Mutating an antibody Fv against a Flavobacteriales histidine phosphatase family protein

One glutamate, the second of an adjacent pair in an acidic loop, touched both the heavy chain (HC) and the light chain (LC) of the starting antibody. It belonged to the target, a histidine phosphatase family protein from Flavobacteriales, and lay near a hydrophobic, helical patch. All structures, and all verdicts on whether binding rose, fell or held steady, came from computation rather than measurement.

Target, possibly a single domain: MPKKLITLLVLVFGFQSCQIAQKGELFTIYLVRHSEKDLASENEADPPLTKCGKQRSESLSRFLEDVKLDAIYSTDYSRTINTAKPTANSKELKIEKYNPRDLVGFSKLLIDAKKDVLVVGHSNTTGVLAGLLIGEELGEIDLDIYDRIYQVVISNENGRLHVFHSPFACKE

Starting Fv: VH: QVQLVQSGAEVKKPGASVKVSCKASGYTFTNAFMHWVRQAPGQRPEWMGWIHPELDLIKYSQKFQDRVNLTRDTSASTVFMELINLRFEDTAIYYCIRLNDLGPWGQGTLVTVSS VL: EIVLTQSPLSLPVTLGQPASISCRSSQDLLRSSGDYSLNWFQQRPGQSPRRLIYKASNRDSGVPDRFSGSGSGTDFTLRISRVEAEDIGVYYCMQAKRFTLTFGQGTRLEIK

A model of the two together, with the target as the first chain:
Amino acid sequence: MPKKLITLLVLVFGFQSCQIAQKGELFTIYLVRHSEKDLASENEADPPLTKCGKQRSESLSRFLEDVKLDAIYSTDYSRTINTAKPTANSKELKIEKYNPRDLVGFSKLLIDAKKDVLVVGHSNTTGVLAGLLIGEELGEIDLDIYDRIYQVVISNENGRLHVFHSPFACKE
Amino acid sequence: QVQLVQSGAEVKKPGASVKVSCKASGYTFTNAFMHWVRQAPGQRPEWMGWIHPELDLIKYSQKFQDRVNLTRDTSASTVFMELINLRFEDTAIYYCIRLNDLGPWGQGTLVTVSS
Amino acid sequence: EIVLTQSPLSLPVTLGQPASISCRSSQDLLRSSGDYSLNWFQQRPGQSPRRLIYKASNRDSGVPDRFSGSGSGTDFTLRISRVEAEDIGVYYCMQAKRFTLTFGQGTRLEIK
Repeated sequence: MPKKLITLLVLVFGFQSCQIAQKGELFTIYLVRHSEKDLASENEADPPLTKCGKQRSESLSRFLEDVKLDAIYSTDYSRTINTAKPTANSKELKIEKYNPRDLVGFSKLLIDAKKDVLVVGHSNTTGVLAGLLIGEELGEIDLDIYDRIYQVVISNENGRLHVFHSPFACKE
Repeated sequence: QVQLVQSGAEVKKPGASVKVSCKASGYTFTNAFMHWVRQAPGQRPEWMGWIHPELDLIKYSQKFQDRVNLTRDTSASTVFMELINLRFEDTAIYYCIRLNDLGPWGQGTLVTVSS
Repeated sequence: EIVLTQSPLSLPVTLGQPASISCRSSQDLLRSSGDYSLNWFQQRPGQSPRRLIYKASNRDSGVPDRFSGSGSGTDFTLRISRVEAEDIGVYYCMQAKRFTLTFGQGTRLEIK
């Protein structure tokens, strides 16, 4: 009795286990301290920016002119908000608030969001946050330094830090 | 000349708590993270957590998060590690540590848990 | 979590002979400063750990010249050019990248 062999055409696709590993998204976080504050202000807790501090904030917006940003973050102080404002206006972005007393939570939020952002903070928070993002201890910014810009480039949860010096200088 | 000076050895019973102090000198206390590590007899050292004294930022290791409390007194340049609900396996030398290039360890505090 | 794996875990040596201890990290330990977050500690019997090497290759103050560290990326080595009797103890590598401290298992160095 001849049984016809049913030839089941089984296409064995060799699924290469050496496919390109999933690449994490690359994103960039810019961090700055607020611009110069008015040390003569009667509001010692929340002093406004000086005239020079406003000019430095405009200079920051020009520095970031050709940088795409997805979000802008600031603490809830007039000096940090106003430092961010020229960039926020130029990019047509809202200024989102963050809690400077929960930088561990905020650093995780930034890493999980995977977005290109500007973060404005304070002399005692900006370096700490940059350090949390790159996994290294960084110190605070000295009180007389207003020209430092941190750029953190993150890929696969690994951060690389570049430190820039704003060329803007206050005129006396 | 960075120095970390810890409180003295303690003997505790199971179920008690211990609070170890670490007084810092020779640097700006508020600018640096302080880590806590313990080493049980015959074991490798293990990390318990860190505190940033100025910002009161704290992270605990998952193993200790329910029993360890890190605090500070910035006016005294001192950090504290409290471990509650002590067990026999908590017998160890406890160290405070500065990281990076400043890197001294405290001299260690032996905590012995025995009935 | 960054895992450090030491080898060998037990290292019998003859006095005056060289010794090498390997430490492998599960992740690259390069910091943004260009330095590696890899340290070597010596723990003599009954004593607290003592730092020998920091930033992978820098000897700490008071550490004899016979100790040296080398390596990059994920692979690091502690070398003792001529083992002396006081070198008996346990050696640990330790990393501090990402704010969590992790230690290798330790290498017990003994004189044959």

Numbering is sequential along each chain. Antibody residues carry HC or LC, and the rest are the target's. Each step was made on, and compared with, the best design so far, called the template.

Step 1. The mutations were L to Q at HC position 57 and S to A at LC position 32. The leucine had rested against D102 and L103, and the serine had hydrogen-bonded to E136. The variant ranked worse. HC Q57 bonded to the backbone of R101, L103 and V104, while LC A32 lay against I134, G159 and R160. LC S33 took over bonding to E136, but LC D35 also approached that like charge. The new bonds may not have repaid the loss of a hydrophobic side chain and a well-placed hydroxyl.

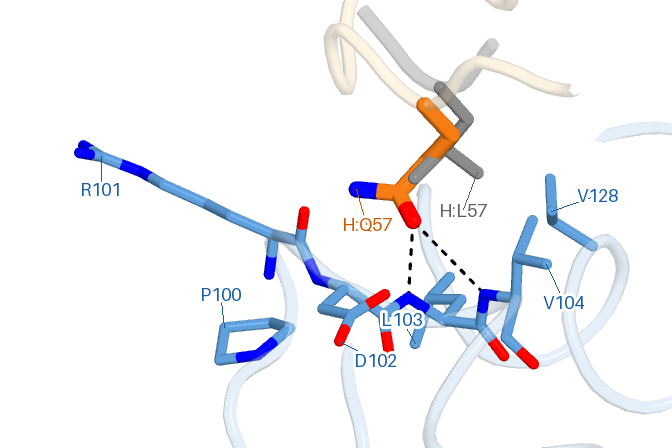
L to Q at HC position 57 near R101, L103 and V104, with the old side chain gray, the new one orange and target residues blue. Each close-up shows one of several predicted models, with close polar atoms joined by dashes; some don't hold up in repeat predictions, and the text doesn't count them.

Step 2. This step combined L to F at HC position 55, L to V at HC position 57 and R to A at LC position 31. The old residues had touched, respectively, N124, T125 and V128; D102 and L103; and E136. Binding was predicted to weaken. HC F55 shifted toward P100, R101 and H122, keeping T125, and HC E54 lost its bond to N124. HC V57 retained only L103, while LC A31 still met E136. The bulky ring perhaps displaced CDR-H2.

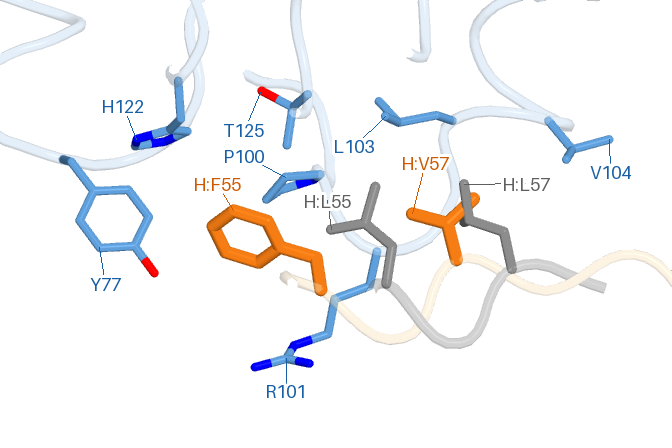
L to F at HC position 55 and L to V at HC position 57, near P100, R101, L103 and T125.

Step 3. The mutations were F to L at HC position 33, L to Y at HC position 57 and R to K at LC position 98. These sites had contacted E137, D102 and L103, and the backbone of G135 and E157, respectively. The design ranked far lower. No reliable complex emerged, so the cause could not be traced.

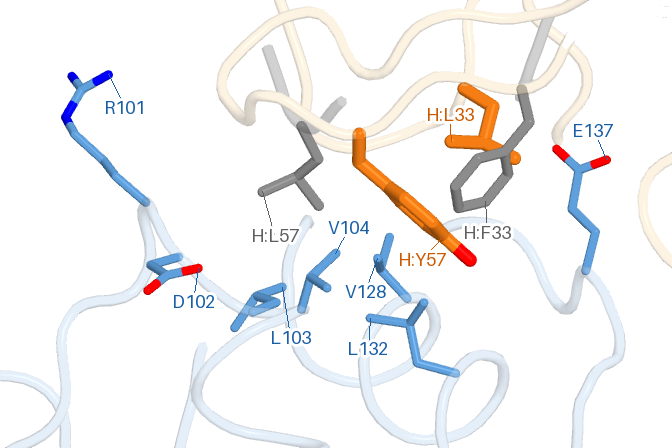
L to Y at HC position 57 and F to L at HC position 33, with L103, V104, L132 and E137.

Step 4. The HC received E to F at position 54, L to Y at position 55 and N to S at position 100. The glutamate had bonded to N124, the leucine had covered N124, T125 and V128, and the asparagine had bonded to E137. Affinity was expected to fall sharply. The binding mode was uncertain, though adjacent aromatic rings may have crowded CDR-H2.

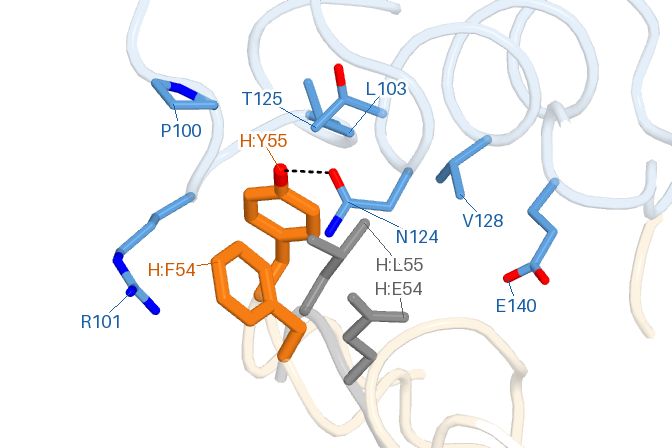
L to Y at HC position 55 and E to F at HC position 54, near N124, T125 and V128.

Step 5. Here N to K at HC position 100 joined R to S at LC position 31 and F to L at LC position 99. The asparagine had bonded to E137, the arginine had leaned on E136, and the phenylalanine had spanned G131, L132 and G135 through E137. The variant was predicted to bind more tightly and became the template. HC K100 bonded to E137 through backbone, and LC S31 only grazed E136. LC L99 lay along G135 through E137 and gained a backbone-to-backbone hydrogen bond with G135. Leucine plausibly let the main chains approach, although no mutation was tested alone.

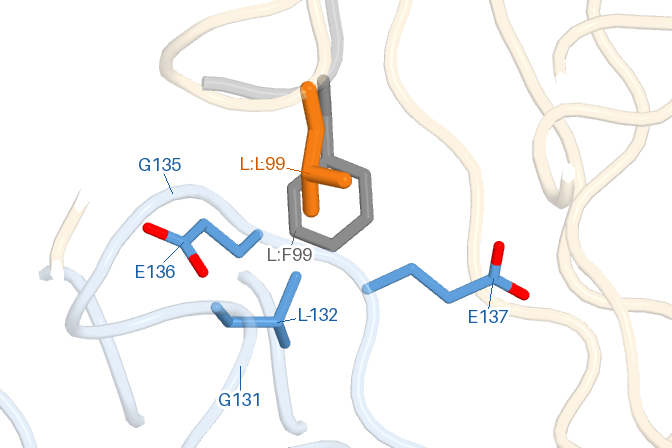
F to L at LC position 99, beside L132, G135, E136 and E137.

Step 6. The mutations were F to Y at HC position 33, which lay against E137 with a backbone hydrogen bond, and A to P at LC position 96, which skimmed G135. The pair ranked higher and was carried forward. Both sites kept their contacts, and HC L55 lost T125, so contacts did not explain the gain. Proline may have stiffened CDR-L3.

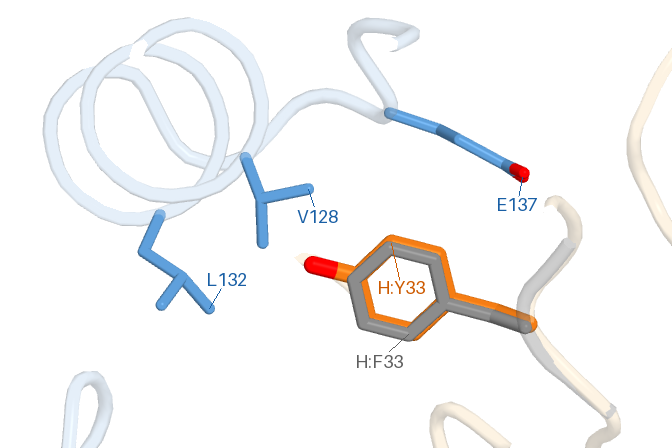
F to Y at HC position 33, with V128, L132 and E137.

Step 7. This step tried L to Y at HC position 57, L to N at HC position 99 and S to K at LC position 31. The first site had touched L103 and V104, the second had no stable target contact, and the third had brushed E136. Much weaker binding was predicted, with no trustworthy placement of the antibody. The tyrosine, shared with step 3, was a suspect, possibly too large for this spot.

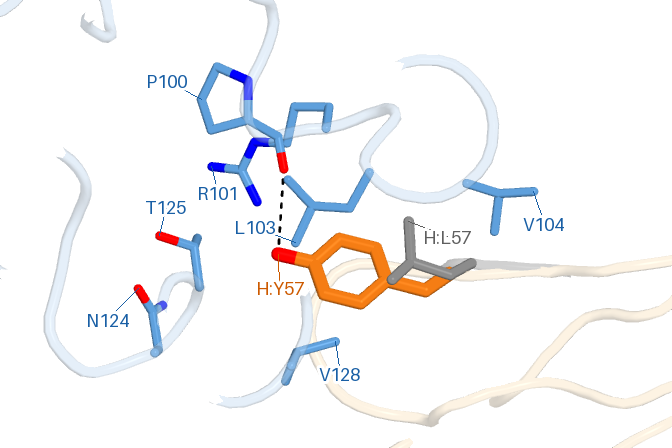
L to Y at HC position 57, near L103, V104 and V128.

Step 8. The mutations were L to P at HC position 57, S to F at LC position 32 and L to W at LC position 99. The old residues had engaged L103 and V104, E136, and G135 through E137, respectively. The design ranked far worse, and its complex could not be modelled dependably. Proline could have distorted CDR-H2, or either ring could have crowded the acidic loop.

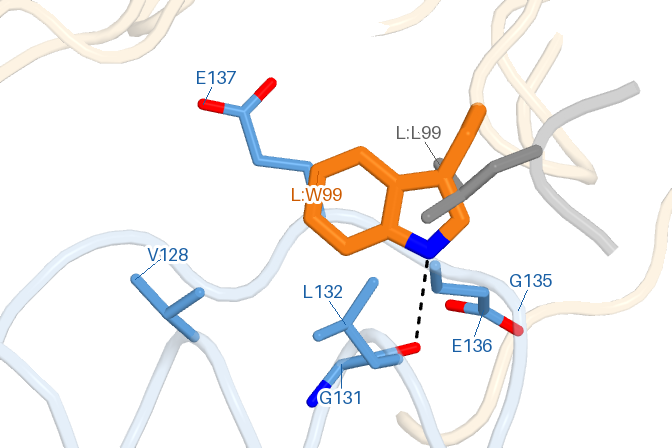
L to W at LC position 99, beside G131, L132 and G135 through E137.

Step 9. The HC received N to S at position 31, A to S at position 32 and H to Y at position 52. The asparagine had lightly touched E137 and E140, the alanine had grazed E137, and the histidine had rested on V128. These mutations were expected to enhance affinity and entered the template. HC Y52 kept V128 and hydrogen-bonded to E140, HC S31 settled against E140, and HC S32 made no lasting contact. HC L55 regained N124 and T125. Tyrosine probably contributed by offering a ring to the valine and a hydroxyl to the carboxylate.

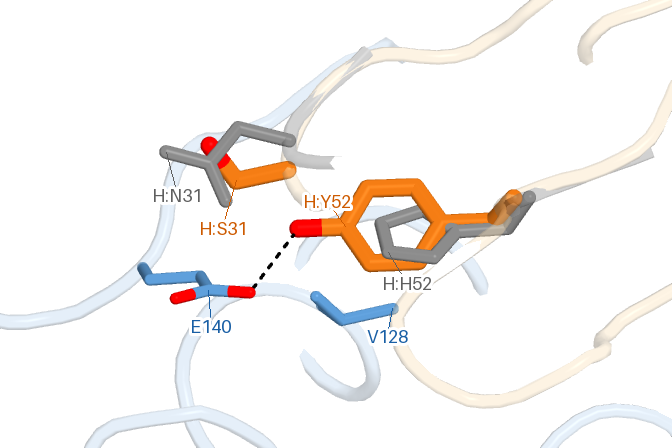
H to Y at HC position 52 and N to S at HC position 31, with V128 and E140.

Step 10. The mutations were S to N at HC position 31, S to R at LC position 32 and L to A at LC position 99. The serines had contacted E140 and E136, respectively, and the leucine had covered L132 and G135 through E137. Predicted binding weakened greatly. HC N31 bonded to E140, but HC Y52 no longer did. LC R32 formed a salt bridge with E136 and reached I134 and L161, while LC A99 kept only the backbone bond to G135. Lost packing may have outweighed the charge pairing.

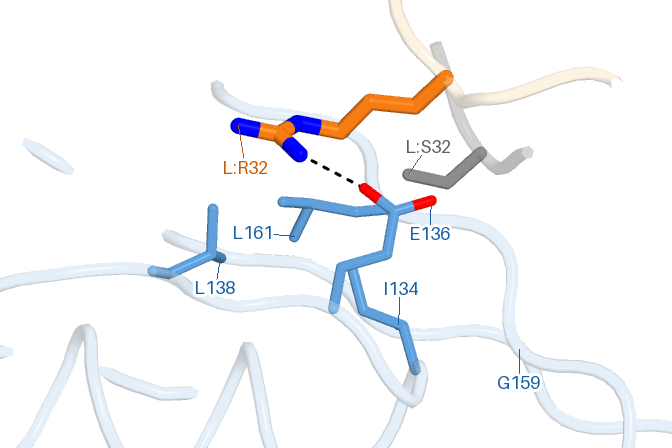
S to R at LC position 32, near I134, E136 and L161.

Step 11. The HC received E to Q at position 54 and I to T at position 58. The glutamate had bonded to N124 while close to the like-charged E140, and the isoleucine had skimmed V104. The ranking was essentially unchanged, so the template stayed. HC Q54 touched N124 without the bond, and HC T58 still grazed V104. Relief of repulsion perhaps offset the lost bond.

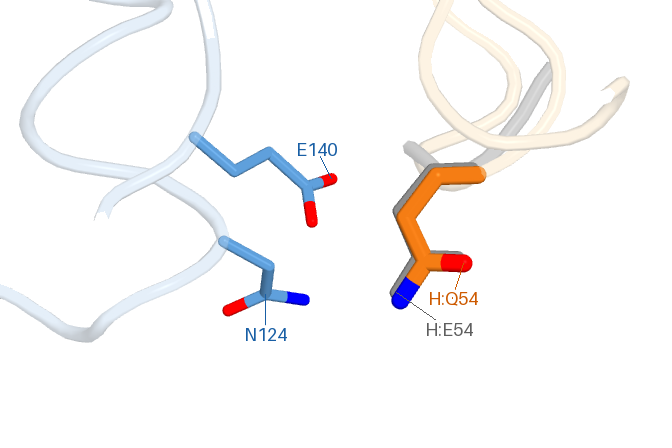
E to Q at HC position 54, with N124 and E140.

Step 12. This step combined L to M at HC position 57, I to F at HC position 58 and L to F at LC position 99. The old residues had met L103, V104 (marginally), and L132 with G135 through E137, respectively. The variant ranked lower. HC M57 moved to V104 and L132, HC F58 remained peripheral, and HC L55 lost N124 and T125. LC F99 added G131 but lost the backbone bond to G135, mirroring step 5 and suggesting that the ring hindered that bond.

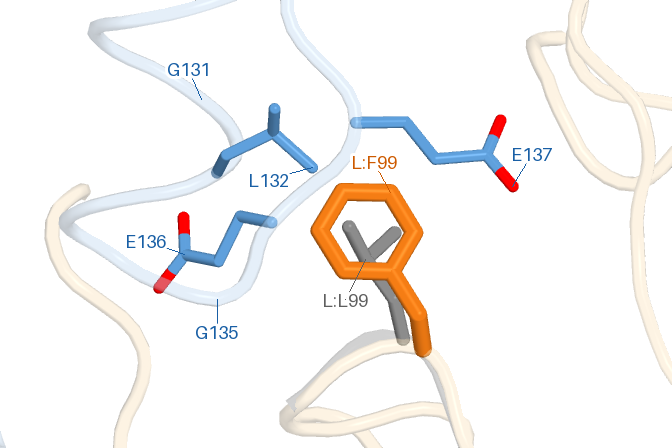
L to F at LC position 99, beside G131, L132 and G135.

Step 13. The mutations were L to V at HC position 55, which had covered N124, T125 and V128, and S to R at LC position 32, which had bonded to E136. The design was predicted to bind far more weakly. HC V55 left V128 and made only glancing contacts. LC R32 lay against I134, E136 and L161, keeping a backbone bond to E136, while LC L99 lost its bond to G135. Valine was probably too short, and arginine may have shifted the LC.

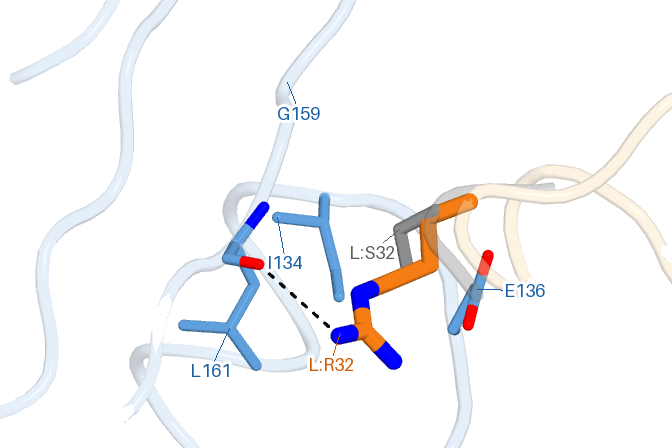
S to R at LC position 32, with I134, E136, G159 and L161.

Step 14. The mutations were L to F at HC position 55, L to R at HC position 99 and L to V at LC position 99. These leucines had respectively covered N124, T125 and V128, brushed E137, and lined L132 and G135 through E137. A large drop in affinity was expected. Without a credible complex, the contributions could not be separated.

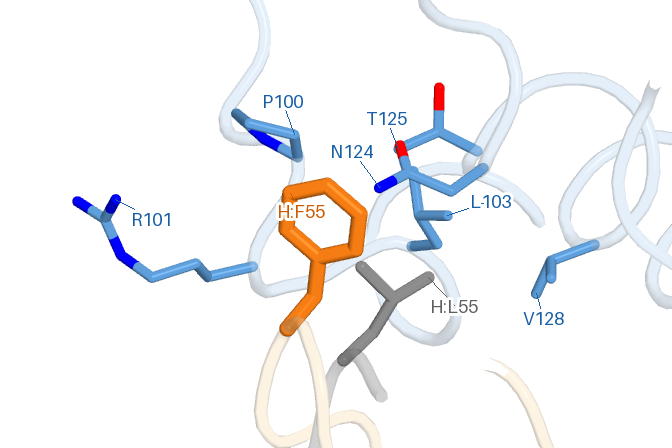
L to F at HC position 55, near N124, T125 and V128.

The best design was the template from step 9, which included the mutations of steps 5 and 6. It ranked far above the start, and its interface was predicted with confidence.

Final Fv: VH: QVQLVQSGAEVKKPGASVKVSCKASGYTFTSSYMHWVRQAPGQRPEWMGWIYPELDLIKYSQKFQDRVNLTRDTSASTVFMELINLRFEDTAIYYCIRLKDLGPWGQGTLVTVSS VL: EIVLTQSPLSLPVTLGQPASISCRSSQDLLSSSGDYSLNWFQQRPGQSPRRLIYKASNRDSGVPDRFSGSGSGTDFTLRISRVEAEDIGVYYCMQPKRLTLTFGQGTRLEIK

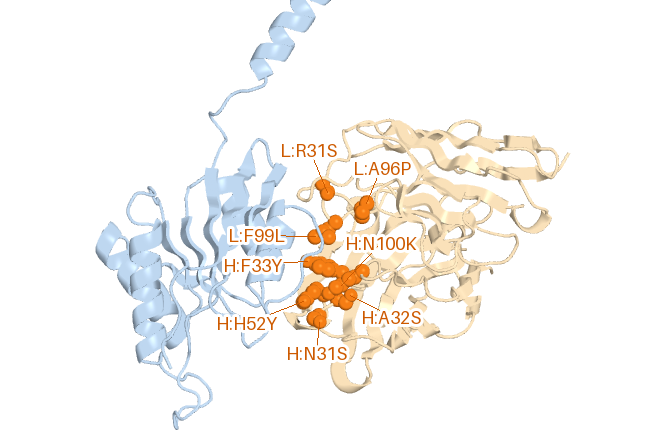
The whole final complex, with the target pale blue, the binder pale orange and side chains that differ from the start as orange spheres.

Along the acidic loop, the predictions favored hydrogen-bonding partners: LC S32 for E136, HC H35 for E137 with HC Y33 packed alongside, HC Y52 for E140, and the backbones of LC R98 and LC L99 for G135. Across the hydrophobic patch, they favored HC W50 on L132, the ring of HC Y52 on V128, and medium-sized aliphatic side chains: HC L55 on T125 and V128, HC L57 on L103, and LC L99 on L132. Either glutamate or glutamine suited HC position 54, beside N124. Every design that replaced one of those three leucines or LC S32 ranked lower, although always with accompanying mutations. The predictions therefore argued against larger or smaller side chains at those leucines, and against arginine at LC position 32 despite the neighboring negative charge.